# Substitutions in a minibinder against CH6_2945

The target is CH6_2945, a nucleoid-associated protein from the Bacteroidota/Chlorobiota group. The site is mostly helical and rich in hydrophobic side chains, and it also takes in a short loop and both ends of the chain.

Target sequence: MKIDLKEAMEMFQKMQAEFEKLKKESETKIFEGQSGAGMVIAKVNGNLEVVSLSISEQALSLGDKSLLEDLIIGAINQAIERAKEESSSLFQKFIGPFASSTGFNFNI

Starting binder sequence: MSIIERARAFERYVDTVPEDLESAQRALEEMIEVYGSLFRELMKGRAPMSEVLEHQEIVLETMEKILNKYLRWEERWRRAGLGPPPRSR

Here is the predicted structure of the unmutated complex.
């Protein structure tokens, strides 16, 4: 593959702009999971860190510690799966062949 | 070595690349192959956003280094009065 200087400079400038958009969007991404029809809601960020957990009074009133633990785990695991799926989709959107003027391609 | 360590290793290798047309072209081709492979590993492993962003930042830094080598070669060529620089093909 041979790229002249002008094409390489244009590719670089486009990649910089796309990186800044990706960086800005990724810094604010929060992914939500729930269990028990919303009795427990968990939120994680793109680095798979749990950033909040919301437990309803209804969930607390069940009086079953083991069930509550399962609801919490379920909410967190759902949030993590959504984070992984949506992050992958985002990266492909910004880095795929249609996002590059030179056809610079990262196959998955 | 981690994916980020391998990405940084190639970036450092580029520091040693001579400032001439053929070397800069070869480095750009190698960059695409190396970083393309590393990106595929990141996606296959479903890497966290911070690791993917760090990889992309290294790619941009490396490409900037390669472009600067080309630009410095072209400037020297023009200052020497040797006519238009050879085109990359």
């Amino acid at each position: 593959m041979k790229i002249d200087l002008k094409e390489a400079m244009e590719m670089f400038q486009k990649m910089q702009a796309e990186f800044e958009k990706l960086k800005k969007e990724s810094e604010t991404k929060i992914f939500e999971g729930q269990s028990g029809a919303g009795m427990v809601i968990a939120k994680v960020n793109g680095n798979l860190e749990v950033v909040s957990l919301s437990i309803s009074e209804q969930a607390l009133s069940l009086g079953d510690k083991s069930l509550l633990e399962d609801l919490i785990i379920g909410a967190i695991n759902q949030a993590i799966e959504r984070a992984k799926e949506e992050s992958s989709s985002l990266f492909q959107k910004f880095i795929g062949p249609f996002a590059s003027s030179t056809g610079f391609n990262f196959n998955i | 070595m981690s994916i980020i360590e391998r990405a940084r290793a190639f970036e450092r290798y580029v520091d040693t690349v001579p400032e001439d047309l053929e070397s800069a072209q070869r480095a750009l081709e190698e960059m695409i192959e190396v970083y393309g492979s590393l990106f595929r590993e990141l996606m296959k492993g479903r890497a966290p956003m911070s690791e993917v962003l760090e990889h992309q930042e290294i790619v941009l830094e490396t490409m900037e280094k390669i472009l600067n080598k080309y630009l410095r070669w072209e400037e020297r060529w023009r200052r020497a009065g040797l006519g238009p620089p050879p085109r990359s093909r």

The binder has 89 residues and meets the target mainly through its second and third helices. Every structure and outcome here is computed, and no affinity is measured. Each trial makes substitutions in the incumbent, the best design so far, and is judged against it.

## Trial 1: Phe29

The binder receives phenylalanine in place of Glu29, a second-helix residue lying against target Met1. The variant behaves in the prediction as a severely compromised binder. No reliable pose emerges, so contacts cannot explain the loss, and the starting design stays.

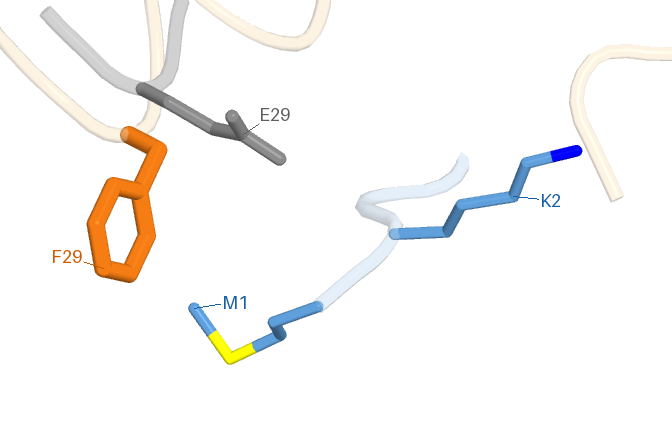
Phenylalanine in place of Glu29 near target Met1 and Lys2, with the old side chain gray, the new one orange and target residues blue. Throughout, dashed lines are the polar contacts of just the one model drawn; the description keeps to bonds found in a majority of the models.

## Trial 2: Val28, Ile29 and His49

This trial puts valine in place of Leu28, isoleucine in place of Glu29 and histidine in place of Met49. Leu28 touches target Ile3, and Glu29 touches Met1. Met49, at the start of the third helix, rests against target Ser26, Gly46, Ser87 and Phe91, with a backbone hydrogen bond to Gly46.

Predicted affinity is lost, and the set is dropped. Val28 adds target Phe98 and Ile29 adds Ile3, while His49 hydrogen-bonds to target Ser26 but leaves Ser87 and Phe91. The ring may fit less well than a flexible chain, though no substitution is isolated.

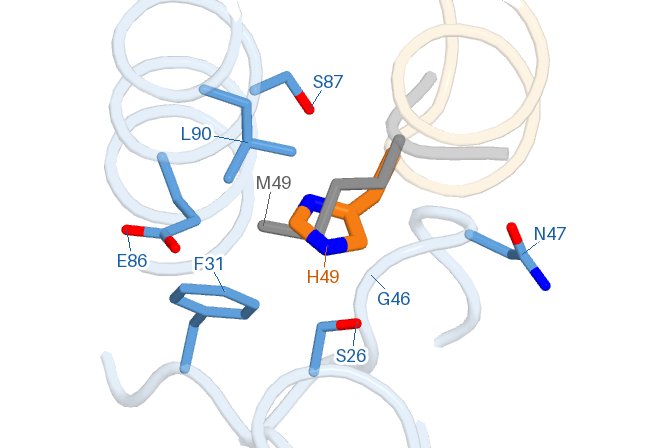
Histidine in place of Met49, with target Ser26, Gly46, Glu86 and Leu90.

## Trial 3: Glu89

Here we have glutamate in place of Arg89, the binder's last residue, which only grazes target Lys2. The variant is expected to bind about as before and is not kept. Glu89 brushes target Lys2 and Asp4, and binder Ser88 gains a hydrogen bond to the backbone of target Leu5. Such glancing contact probably makes the charge reversal unimportant.

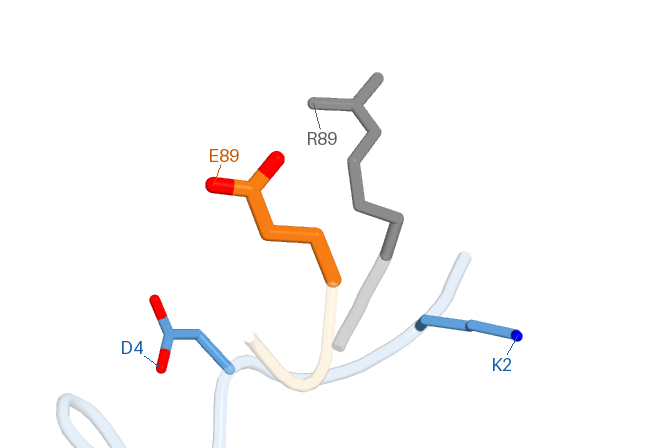
Glutamate in place of Arg89, beside target Lys2 and Asp4.

## Trial 4: Leu63

The third helix takes leucine in place of Met63, which lies across target Ala8, Met11 and Phe12. On the prediction, the binder plausibly binds worse, so methionine stays. Leu63 retains only target Phe12. It is still hydrophobic, but its shorter, branched chain apparently cannot span the same patch.

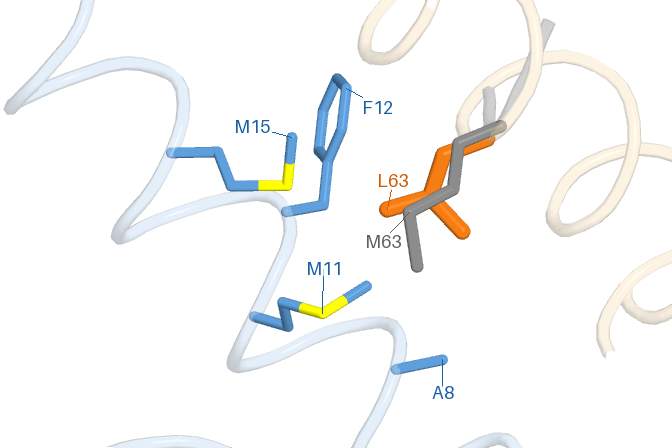
Leucine in place of Met63, facing target Ala8, Met11, Phe12 and Met15.

## Trial 5: Gln49, Glu50 and Phe67

The substitutions are glutamine in place of Met49, glutamate in place of Ser50 and phenylalanine in place of Leu67. Met49 sits between target Ser26, Gly46, Ser87 and Phe91; Ser50 hydrogen-bonds to target Asn47; Leu67 covers target Ala8, Met9 and Phe12.

The predicted advantage goes to the incumbent. Glu50 preserves the bonds to target Asn47, and Phe67 adds target Leu5. Gln49 keeps target Gly46 and finds Leu90 but gives up its other partners. That thinner packing may be the cost, though any of the three could contribute.

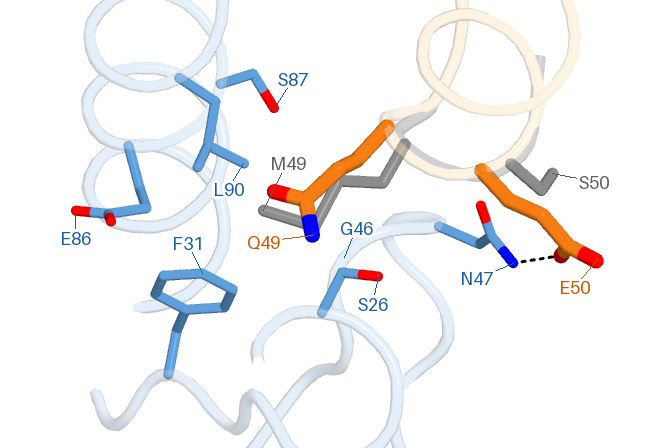
Glutamine in place of Met49 and glutamate in place of Ser50, with target Gly46, Asn47 and Leu90.

## Trial 6: Asn25, Lys29 and Trp35

The second helix receives asparagine in place of Gln25, lysine in place of Glu29 and tryptophan in place of Tyr35. Gln25 hydrogen-bonds to the backbone of target Ile3, Glu29 touches target Met1, and Tyr35 has no stable partner.

Were the binder to take these on, the predicted result would be a loss of binding, so it does not. Asn25 keeps the hydrogen bond, Lys29 loses touch with the target, and Trp35 reaches target Met15, Phe98 and Phe106. That new aromatic packing is not enough to carry the set.

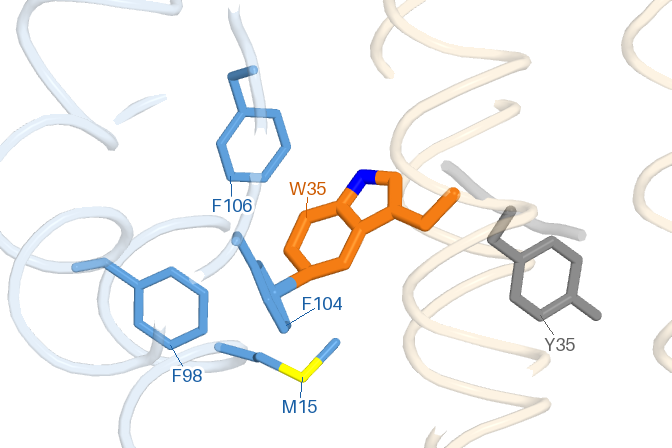
Tryptophan in place of Tyr35, among target Met15, Phe98, Phe104 and Phe106.

## Trial 7: Ser49

This trial has serine in place of Met49, removing the long chain that touches target Ser26, Gly46, Ser87 and Phe91. The variant is modelled as an improved binder and becomes the incumbent.

Ser49 hydrogen-bonds to the backbone of target Gly46, and its own backbone bonds to target Ser87. Nearby, the backbone of binder Ala47 also bonds to target Ser87, and binder Pro48 meets target Leu48. In this setting, polar contacts around the loop seem to more than repay the lost packing.

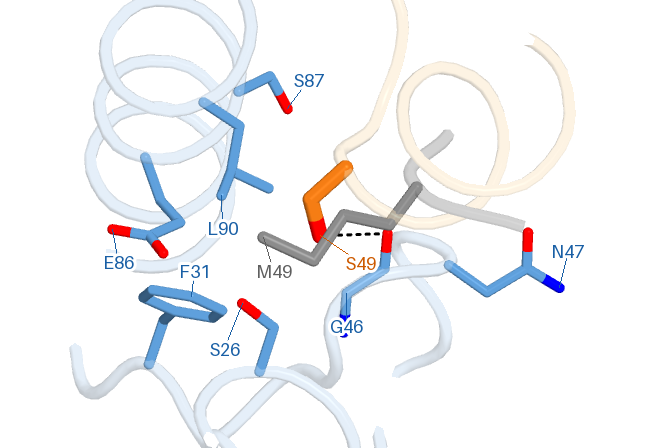
Serine in place of Met49, with target Ser26, Gly46 and Ser87.

## Trial 8: Ala39

The second helix takes alanine in place of Phe39, whose ring touches target Phe91 and Phe106. Predicted affinity is essentially neither gained nor lost, and the incumbent stands. Ala39 still touches target Phe91, and binder Ile32 picks up target Met1. The ring appears dispensable in this particular arrangement.

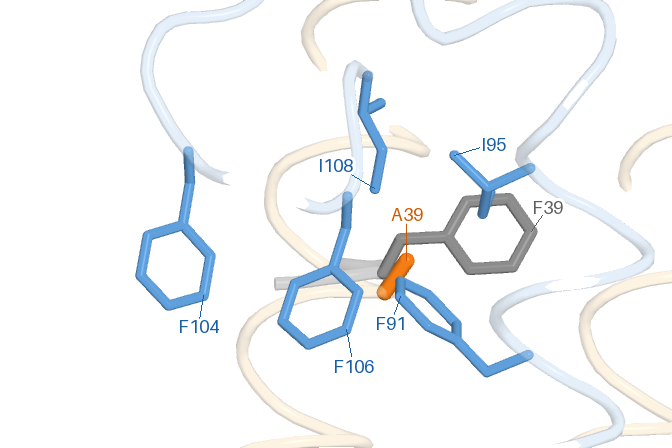
Alanine in place of Phe39, near target Phe91 and Phe106.

## Trial 9: Lys11

The first helix receives lysine in place of Glu11, which has no persistent target contact. The variant should, by the prediction, bind much as before, and it is not adopted. Lys11 finds no partner either, and the position is probably too remote for its charge to matter.

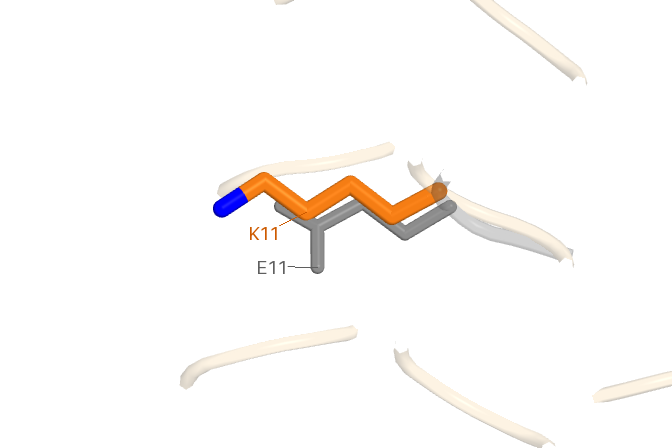
Lysine in place of Glu11, with no target residue close enough to be drawn.

## Trial 10: Ala39, Met49 and Met56

We now have alanine in place of Phe39, methionine in place of Ser49 and methionine in place of Gln56. Phe39 touches target Phe91 and Phe106, and Ser49 bonds to target Gly46 and Ser87. Gln56, in the third helix, lies against target Phe19 and Phe94.

This binder plausibly binds worse, going by the model, and is discarded. The pose shifts, leaving Ala39 on target Phe91, Met49 on Gly46, Ser87 and Leu90, and Met56 on Phe19 alone. Binder Leu28 and Ile32 lose target Ile3. Alanine was tolerated by itself, so the combination may be responsible.

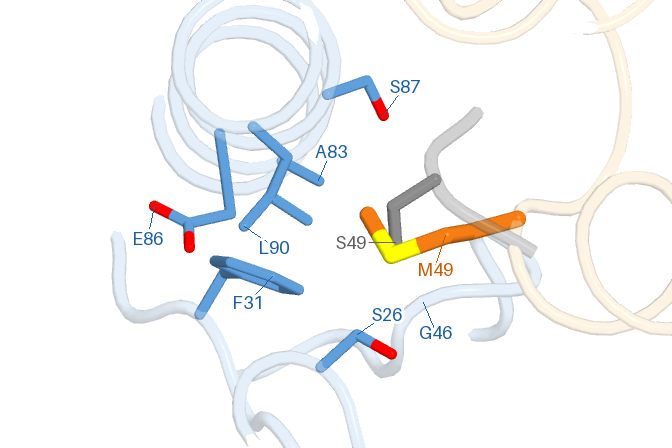
Methionine in place of Ser49, with target Gly46, Ser87 and Leu90.

## Trial 11: Lys56

The substitution is lysine in place of Gln56, the neighbor of target Phe19 and Phe94. The computed advantage lies with the incumbent, by a wide margin.

In a shifted pose, Lys56 touches target Phe19 and Ile108 and hydrogen-bonds to the backbones of Phe106 and Ile108. Binder Arg46 loses its salt bridge to target Glu81. A charge among aromatic rings is costly to bury, and the complex probably rearranges to satisfy it.

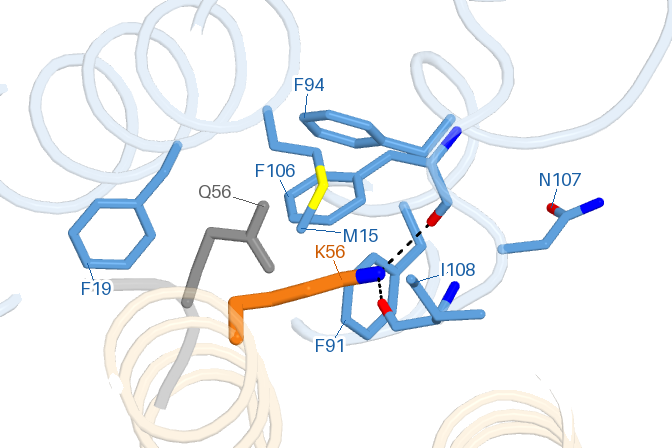
Lysine in place of Gln56, with target Phe19, Phe94, Phe106 and Ile108.

## Trial 12: Gln6, Lys11 and Met56

This set puts glutamine in place of Arg6, lysine in place of Glu11 and methionine in place of Gln56. The first two have no lasting target contact, while Gln56 touches target Phe19 and Phe94.

Taking these on would bring no real change in predicted binding, and the incumbent remains. Gln6 and Lys11 stay off the interface, while Met56 contacts target Phe19, Leu90, Phe91 and Phe94. Methionine suits that hydrophobic pocket chemically, but the broader packing yields no net gain here.

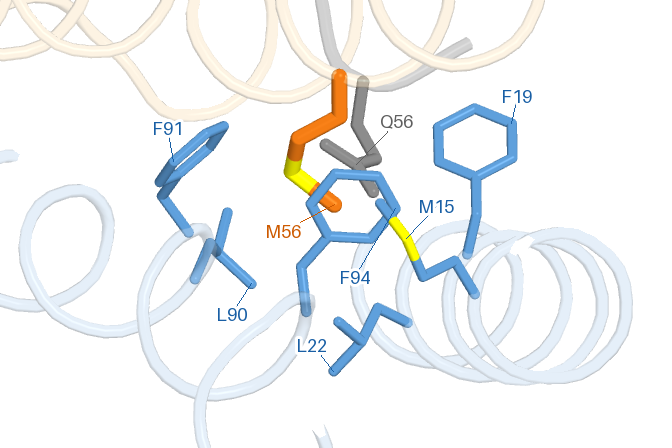
Methionine in place of Gln56, among target Phe19, Leu90, Phe91 and Phe94.

## Trial 13: Met49, Met56 and Ala89

The binder receives methionine in place of Ser49, methionine in place of Gln56 and alanine in place of Arg89. Ser49 bonds to target Gly46 and Ser87, Gln56 touches target Phe19 and Phe94, and Arg89 now rests on target Lys2.

The variant behaves in the model as an improved binder, and all three substitutions are carried forward. Met49 contacts target Ser26, Phe31, Gly46, Glu86 and Leu90, with a backbone bond to Gly46. Met56 meets target Phe19, Leu90, Phe91 and Phe94, and Ala89 only skims target Lys2.

The methionines may cooperate around target Leu90, and losing arginine may relieve repulsion from Lys2, but neither effect is isolated. Trial 10 had both methionines too, but lacked Phe39 and retained Arg89.

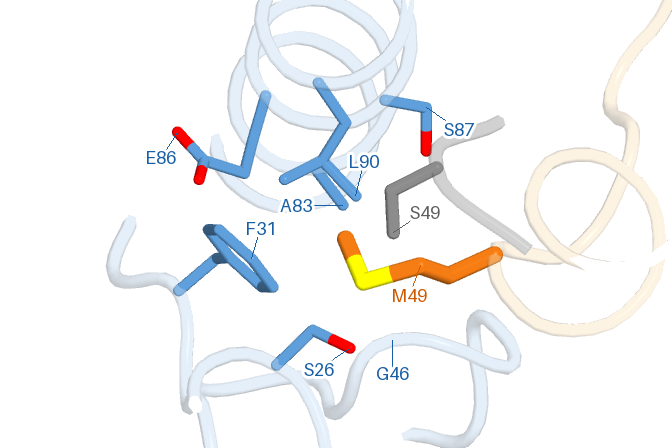
Methionine in place of Ser49, with target Ser26, Phe31, Gly46, Glu86 and Leu90.

## Trial 14: Leu40, Lys49 and Thr52

Next come leucine in place of Arg40, lysine in place of Met49 and threonine in place of Val52. Arg40 hydrogen-bonds to the backbones of target Phe106 and Asn107 and touches Ile108. Met49 fills the niche by target Phe31 and Leu90, and Val52 meets target Ser87.

A great deal of predicted affinity is lost, and the set is rejected. The pose moves: Leu40 lies on target Phe104, Phe106 and Ile108 without hydrogen bonds, Lys49 scarcely reaches Ser87 and Phe91, and Thr52 has no steady partner. Lost bonds and lost packing could both contribute.

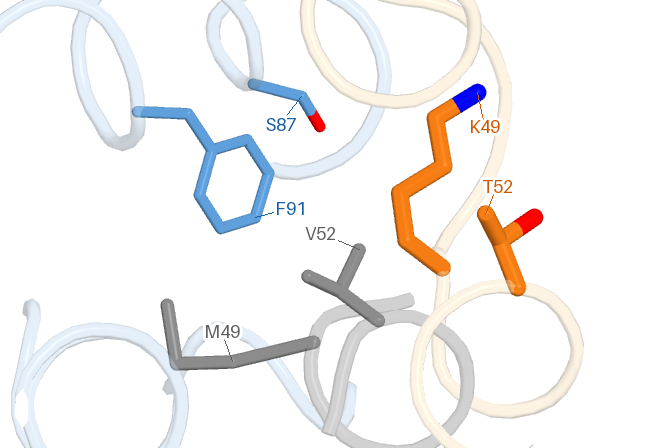
Lysine in place of Met49 and threonine in place of Val52 near target Ser87 and Phe91, with the old binder laid onto the new pose.

## Trial 15: Ala39

The new incumbent takes alanine in place of Phe39, whose ring now contacts target Ser88, Phe91 and Ile108. The variant is predicted to bind far more loosely, and phenylalanine stays.

Ala39 touches target Phe91 and Ile95 in a shifted pose, and binder Met43 loses its backbone bond to target Lys84. Unlike the incumbent of trial 8, this one seems to need the ring to hold its position, which would also help explain trial 10.

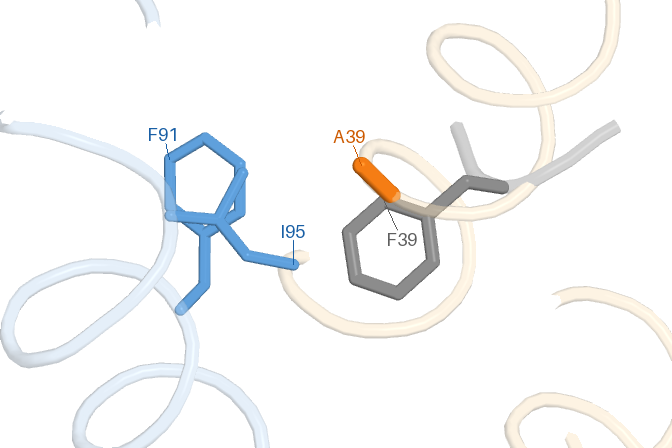
Alanine in place of Phe39 near target Phe91 and Ile95, with the old binder laid onto the new pose.

## Trial 16: Met40, His46 and Glu88

The substitutions are methionine in place of Arg40, histidine in place of Arg46 and glutamate in place of Ser88. Arg40 bonds to the backbones of target Phe106 and Asn107. In the binder's loops, Arg46 touches target Ile80, and Ser88 grazes target Lys2, Ile3 and Asp4.

The modelled binder plausibly binds worse and is not kept. The pose shifts, Met40 lies on target Phe104, Phe106 and Ile108, and neither His46 nor Glu88 holds a contact. As in trial 14, Arg40's hydrogen bonds vanish, a suggestive parallel, though neither trial isolates them.

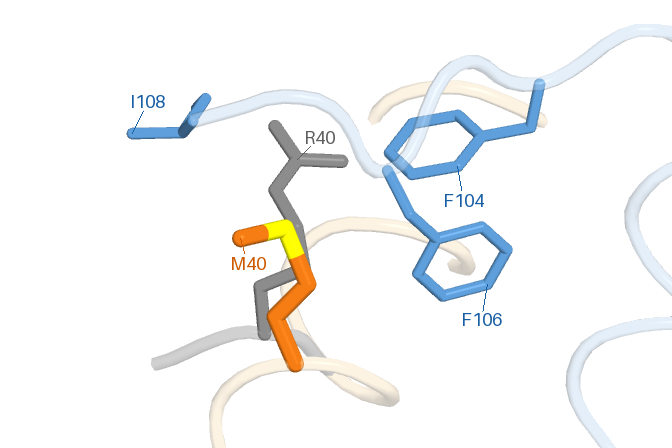
Methionine in place of Arg40 near target Phe104, Phe106 and Ile108, with the old binder laid onto the new pose.

## The final design

The best design comes from trial 13, with a confidently modelled interface and far better predicted binding than the start. Since position 49 has returned to methionine, it differs only by methionine in place of Gln56 and alanine in place of Arg89.

Final binder sequence: MSIIERARAFERYVDTVPEDLESAQRALEEMIEVYGSLFRELMKGRAPMSEVLEHMEIVLETMEKILNKYLRWEERWRRAGLGPPPRSA

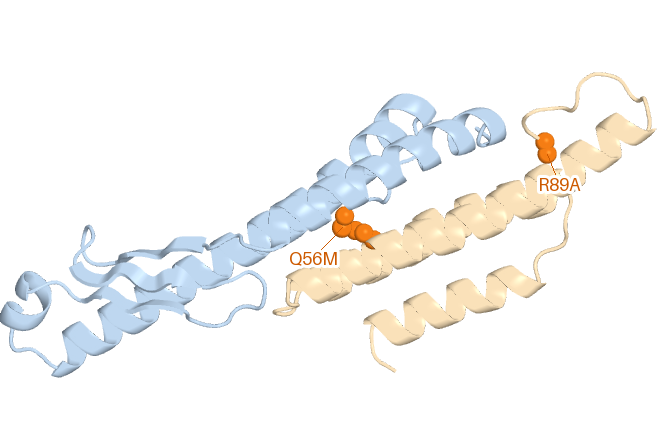
The final complex, with the target pale blue, the binder pale orange and the side chains that differ from the start as orange spheres.

## What this target wants

The predictions favor a hydrophobic third helix, with binder Leu53, Met56, Leu60, Met63 and Leu67 running along target Phe19, Met15, Phe12 and Ala8. Position 63 does better with methionine's reach than with leucine, and position 56 wants an uncharged chain beside target Phe91 and Phe94. At position 49, serine is preferred in the starting background, while methionine serves in the final one. Both hydrogen-bond to target Gly46, and binder Ser50 bonds to neighboring Asn47.

On the second helix, the predictions favor keeping Phe39 against target Phe91 once both methionines are present and, more tentatively, Arg40 for the backbone of the target's tail. They argue against phenylalanine at 29 and lysine at 56, and show little to gain from charge reversals at 11 or 89. Above all, they favor judging substitutions in context, since a side chain that is dispensable in one design can hold the next together.